The target was the fucose dissimilation pathway protein FucU, from Rhizobium.

Target sequence: MALKNIPGILCPDLLWILSAMGHGDEIAIVDKNFSACRVSKKTVSGKLVSMNAASATDAIEAILAVMPLDHFVEQPLMHMEDPDQAGILLPVHADVELLCSTAEKRRIRSKPIERFAYYPMAESCFAVVQAGEIRPYGNFILKKGVV

Starting minibinder sequence: QNYTKKELKEKAEAIEEVFKLYIEEYENGKITSNEVVQLLAAAKKRAPGLGALQKKLIKEFKKFDKEVRKERKKSKKKQ

Modelled complex:
Amino acid sequence: MALKNIPGILCPDLLWILSAMGHGDEIAIVDKNFSACRVSKKTVSGKLVSMNAASATDAIEAILAVMPLDHFVEQPLMHMEDPDQAGILLPVHADVELLCSTAEKRRIRSKPIERFAYYPMAESCFAVVQAGEIRPYGNFILKKGVV
Amino acid sequence: QNYTKKELKEKAEAIEEVFKLYIEEYENGKITSNEVVQLLAAAKKRAPGLGALQKKLIKEFKKFDKEVRKERKKSKKKQ
């Protein structure tokens, strides 16, 4: 669908999701191997959007072109931690931190989520977006802000 | 896919502005020098043509980091 000022990779379902989310609602962006079908069925919308040709960075860049991050919490960006490297910011996490910081024009520090705690948090999101991200632990949650 | 010259310039300016925030966090002890380098290494992945900017900022940070370490050593000797 052709829309002015909207990234072309944002399909109609994803545009609906981003528009339907309210302030403080969350969206999960997950890697290629994540159990996205099972988890998405438990989310608020029950929707799964597949972006197989996009990295997590590409998917999140497109989302952030239209969705603001929350200003009322310290960390509107969260990532799945590697359990064998607790406290370590992996390259995929750093890519997304820079992306969010530049999009918001402020420093966005990603909050680590313990691997198994990530799943119930993702189930509480509005929807799941599965990217073609092949790097392990490339799983994120974004919290929608206000314009 | 292909970014215009204007789009690449805007991305570069945004990254340079955020670089100032990374330096402030490093000075305040919130992140390590390795974390600054890692975060700046991501710049190339945001668009083709930003690799030169990434290299420039890493070189500048390494020079800055050396001067900070030298000043900390001088301060310890004067105590």
């Amino acid at each position: 669908m052709a829309l002015k000022n909207i990234p072309g990779i944002l399909c109609p379902d994803l545009l609906w999701i981003l528009s339907a989310m309210g302030h403080g609602d969350e969206i999960a962006i997950v890697d290629k191997n994540f159990s996205a079908c099972r988890v998405s069925k438990k989310t608020v919308s029950g929707k799964l959007v597949s972006m197989n040709a996009a990295s997590a960075t590409d998917a999140i860049e497109a989302i952030l072109a239209v969705m603001p991050l929350d200003h009322f919490v310290e960390q509107p960006l969260m990532h799945m931690e590697d359990p064998d490297q607790a406290g370590i910011l992996l390259p995929v996490h750093a890519d997304v931190e820079l992306l969010c910081s530049t999009a918001e024009k402020r420093r966005i520090r990603s909050k680590p989520i313990e691997r198994f705690a990530y799943y119930p948090m993702a189930e509480s999101c509005f929807a799941v977006v599965q990217a073609g991200e092949i790097r392990p632990y490339g799983n994120f949650i974004l919290k929608k802000g206000v314009v | 896919q292909n970014y215009t010259k204007k789009e690449l310039k805007e991305k570069a300016e945004a990254i340079e502005e955020v670089f100032k925030l990374y330096i402030e966090e490093y000075e305040n002890g919130k992140i390590t020098s390795n974390e600054v380098v890692q975060l700046l290494a991501a710049a190339k992945k945001r668009a083709p043509g930003l690799g030169a900017l990434q290299k420039k900022l890493i070189k500048e940070f390494k020079k800055f980091d050396k001067e900070v370490r030298k000043e900390r050593k001088k301060s310890k000797k004067k105590q």

Nothing here was measured in a laboratory; every structure and outcome was a computational prediction.

## Design 1: Q38L

We began with Q38L, in the binder's second helix. The glutamine hydrogen-bonded to the backbone of target L89 and rested against A94. Of the two, the starting design and the Q38L variant, the better predicted binder was the variant, so the mutation stayed. Leucine lay against target P91, and that nonpolar contact probably outweighed the lost hydrogen bond.

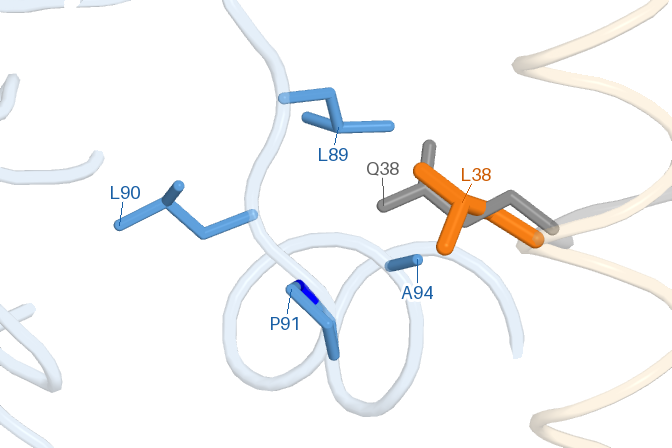
Q38L, with the old side chain in gray, the new one in orange, and target L89, L90, P91 and A94 in blue. These views use one predicted model apiece and draw its polar contacts as dashes; the description keeps to bonds found in a majority of the models.

## Design 2: R46I

Further along that helix, R46I replaced an arginine that formed a salt bridge with target E61 and touched L98. Under this variant, interaction was predicted to be favoured, and it was carried forward. Isoleucine met target D95, L98 and L99. Binder Y3 gained a hydrogen bond to target E61, while binder K45 lost its salt bridge to D95. A compact hydrophobic side chain seemed to suit the two target leucines.

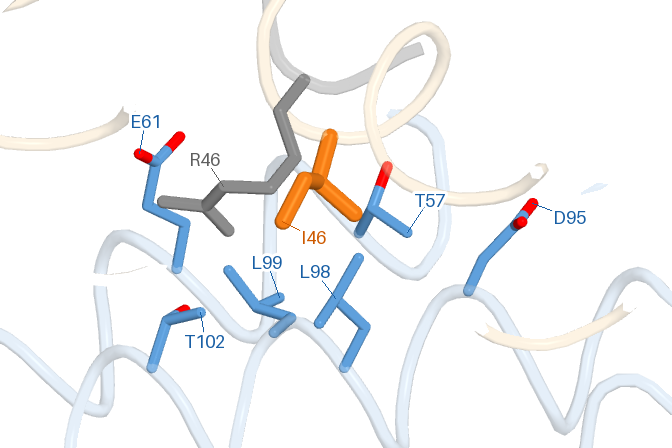
R46I beside target E61, D95, L98 and L99.

## Design 3: I31E

I31E changed a binder loop residue that only grazed target R107. With I31E in place, predicted binding fell, so isoleucine remained. Glutamate formed salt bridges with target R107 and R109, but also approached E97. Repulsion from that acid, plus the cost of stripping water from a charge, may have outweighed the bridges.

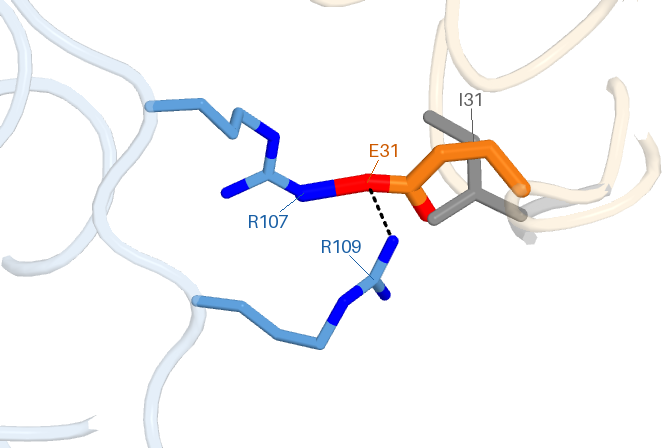
I31E with target R107 and R109.

## Design 4: A43I

Back in the second helix, A43I enlarged an alanine that scarcely reached target L98. Between the best design so far and this variant, the better modelled binder was the variant, which took its place. Isoleucine settled against L98, plausibly filling space that alanine had left open.

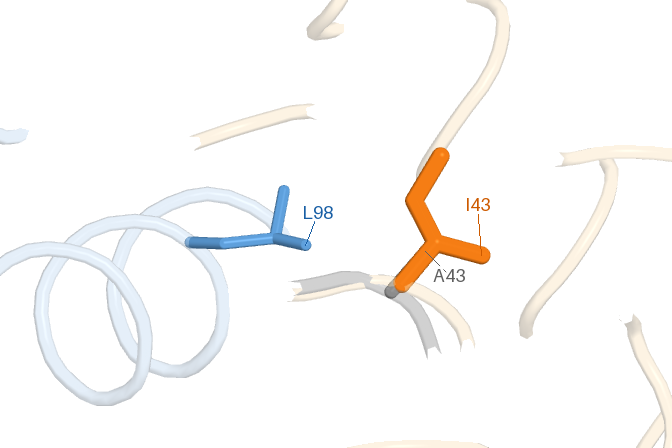
A43I next to target L98.

## Design 5: Q1S

Q1S altered the binder's first residue, which had no lasting contact with the target. Computed interaction was essentially unaffected, and the mutation was dropped. Serine merely brushed target D58, presumably too lightly to matter.

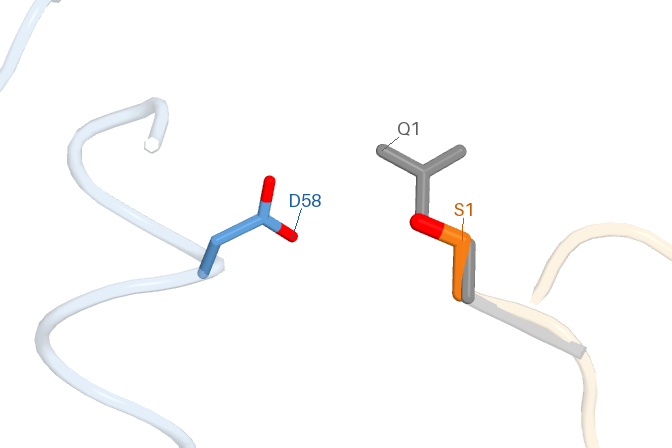
Q1S and target D58.

## Design 6: L39F

L39F put a ring where a second-helix leucine had leaned on target A94 and E97. With it in place, predicted binding stayed about level, and it was not kept. Phenylalanine held both contacts and added target L89 and R107, but binder I43 came away from target L98. The gains and the loss may have cancelled.

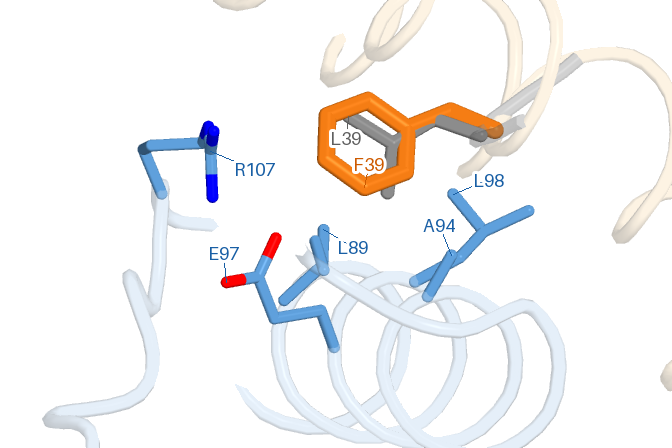
L39F among target L89, A94, E97, L98 and R107.

## Design 7: I46F

I46F replaced the binder isoleucine then resting on target L98 and L99. Of the two designs, the stronger predicted binder was the best design so far, so isoleucine stayed. The ring touched target L99 and T102 but gave up L98, and binder Y3 lost its packing against target E61. Phenylalanine was probably too bulky to sit where isoleucine had.

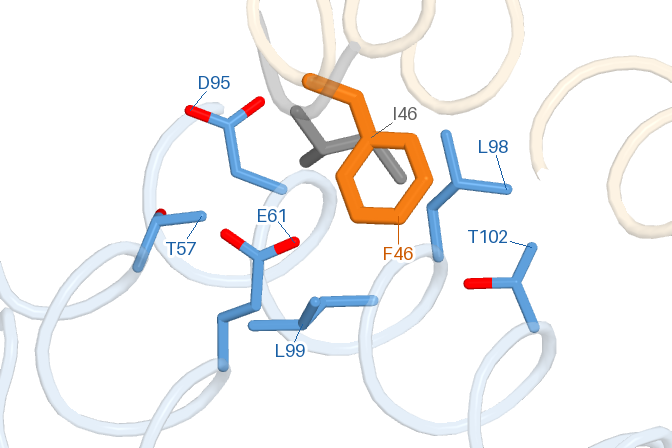
I46F with target E61, L98, L99 and T102.

## Design 8: L39A

L39A trimmed the binder leucine lying against target A94 and E97. Under this variant, modelled interaction was favoured, and the mutation was kept. Alanine only skimmed target L98. Binder L38 gained contact with target A94, while binder I43 lost L98. The smaller residue perhaps let the helix settle differently, though phenylalanine had been tolerated too, and the contacts did not fully explain the gain.

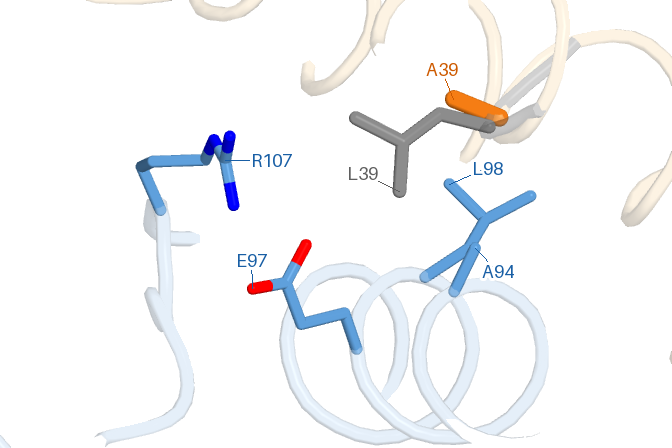
L39A beside target A94, E97, L98 and R107.

## Design 9: L38M

L38M exchanged the binder leucine now touching target P91 and A94. With methionine there, expected binding held roughly steady, and leucine was retained. Methionine kept both partners and added target L90, suggesting that either nonpolar side chain could cover this patch.

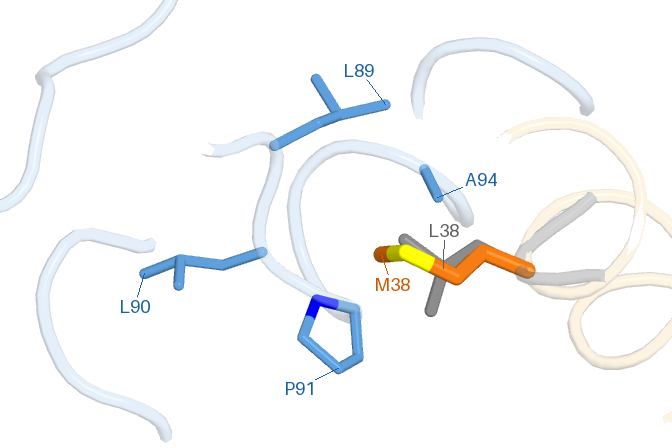
L38M with target L89, L90, P91 and A94.

## Design 10: I46Y

I46Y again replaced the binder isoleucine over target L98 and L99. Between the variant and the best design so far, predictions preferred the latter, which stood. Tyrosine, like phenylalanine, touched target L99 and T102 and lost L98. Binder V18 and I43 gained contacts and K45 regained its salt bridge to target D95, without making up the difference. Again, a ring seemed the wrong shape.

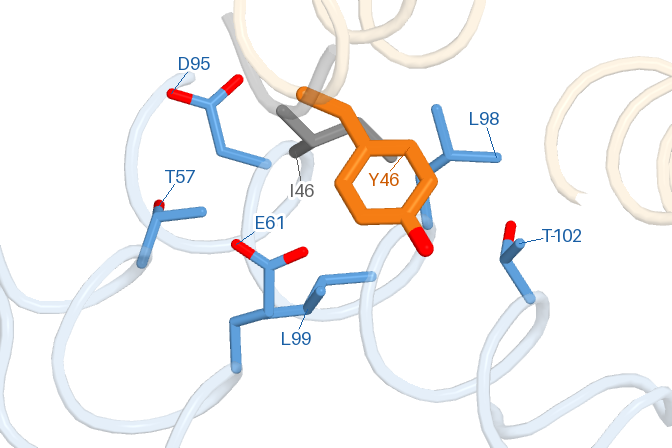
I46Y among target D95, L98, L99 and T102.

## Design 11: L21E

In the binder's first helix, L21E replaced a leucine lying along target R106 and R107. Under this variant, predicted interaction was much the same, and leucine stayed. Glutamate touched R107 and hydrogen-bonded to its backbone, and binder Y22 gained a hydrogen bond to that arginine. Binder V18 traded target T102 for R106. New polar contacts apparently just balanced the lost packing.

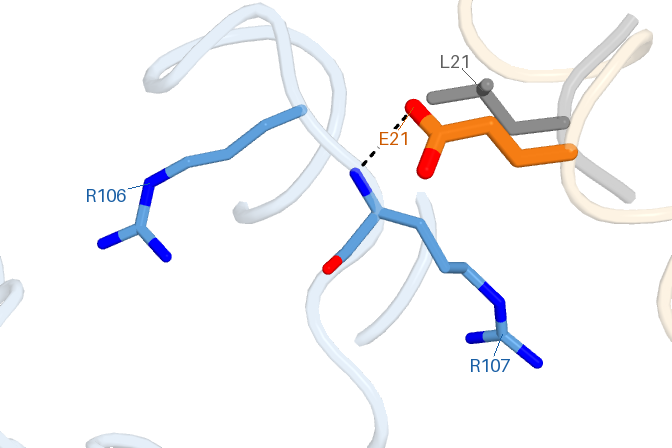
L21E alongside target R106 and R107.

## Design 12: K45R

K45R changed a second-helix lysine that touched target D95 and sat near the positive R135. With arginine in place, computed binding stayed about level, so it was set aside. Arginine made a salt bridge with D95 but was still close to R135, and that lingering repulsion may have limited any benefit.

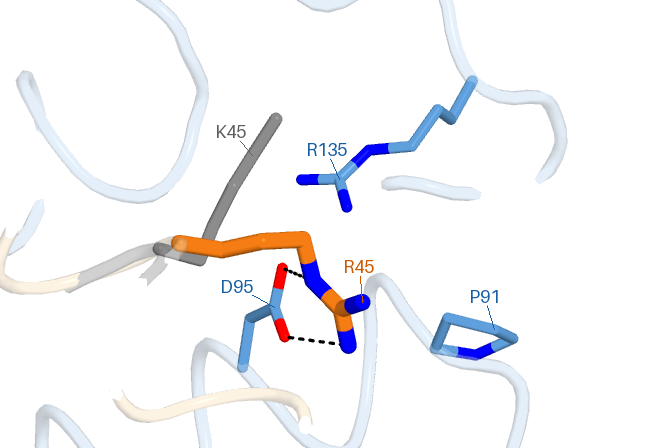
K45R with target P91, D95 and R135.

## Design 13: E35D

E35D shortened a second-helix glutamate in faint contact with target L89. Of the variant and the best design so far, neither was the clearly better predicted binder, and glutamate remained. Aspartate found no consistent partner, so there was probably little to lose.

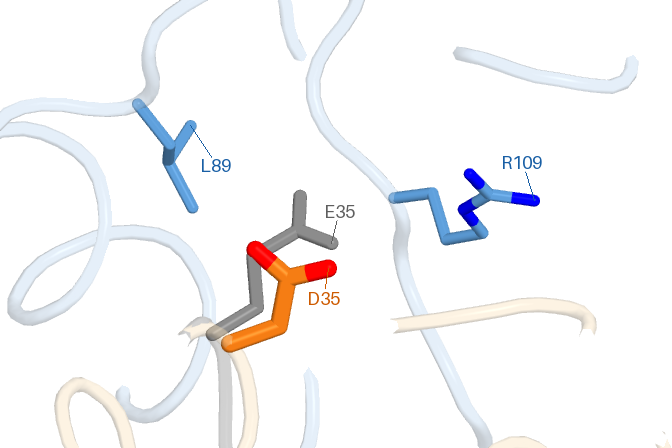
E35D and target L89 and R109.

## Design 14: A42Y

A42Y enlarged a second-helix alanine nestled against target D95 and L98. Under this variant, interaction was predicted to be disfavoured, and alanine stayed. Tyrosine additionally reached target T57 and L99, but binder Y3, K45 and I46 lost packing against target E61, D95 and L98, respectively. The ring likely made room at its neighbours' expense.

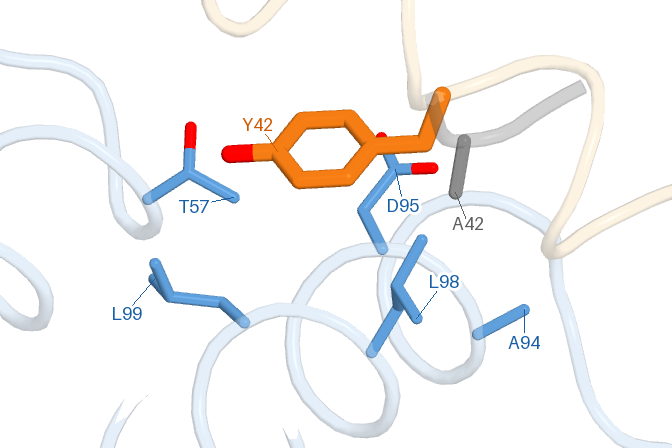
A42Y among target T57, D95, L98 and L99.

## Design 15: A42S

A42S added a hydroxyl to the same binder alanine, against target D95 and L98. With serine in place, modelled binding hardly moved, and the mutation was left behind. Serine preserved both contacts and hydrogen-bonded to the side chain and backbone of D95. It seemed small enough to fit, its new bonds perhaps only replacing those to water.

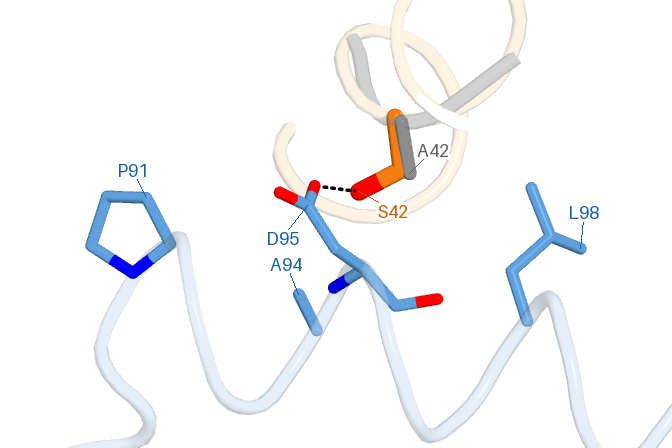
A42S beside target P91, A94, D95 and L98.

## Design 16: A14G

A14G removed a first-helix methyl group that just reached target T102. Predicted interaction was largely unaffected, and alanine was retained. Glycine touched T102 just as lightly, suggesting that the methyl contributed little.

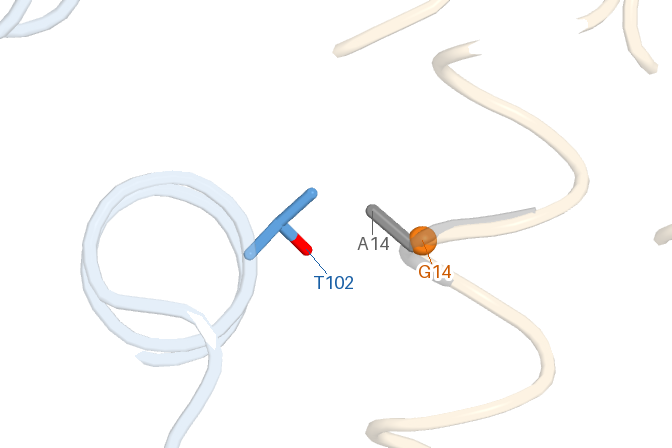
A14G near target T102.

## The overall picture

The best design overall was design 8, carrying Q38L, L39A, A43I and R46I. It was predicted to bind far better than the start.

Final sequence: QNYTKKELKEKAEAIEEVFKLYIEEYENGKITSNEVVLALAAIKKIAPGLGALQKKLIKEFKKFDKEVRKERKKSKKKQ

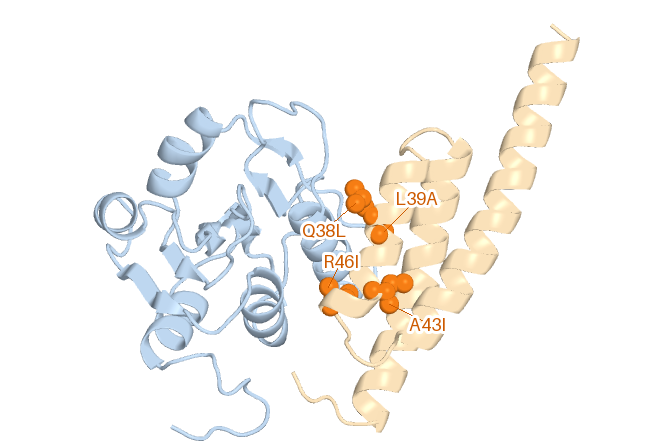
The final complex, with the target in pale blue, the binder in pale orange, and side chains changed from the start as orange spheres.

So what did FucU want from a binder? Predictions favoured a nonpolar second-helix face with well-sized side chains. That meant leucine or methionine at binder position 38, over target P91 and A94, and isoleucine at 46, over target L98 and L99. They preferred alanine at 39 and a small residue, alanine or serine, at 42. Isoleucine at 43 helped when introduced, although its target contact did not persist.

Around that face, binder I15, V18, L21 and Y22 supplied packing in the final model. Binder Y3 and K11 engaged target E61, and binder E25 paired with target R107. Of these binder residues, only L21 was varied, and it tolerated glutamate.

The predictions argued against aromatic rings at binder position 46, tyrosine at 42, and glutamate at 31, near target E97. Extra contacts alone were a poor guide: what the predictions appeared to favour was a side chain that fitted both its patch of target and its neighbours.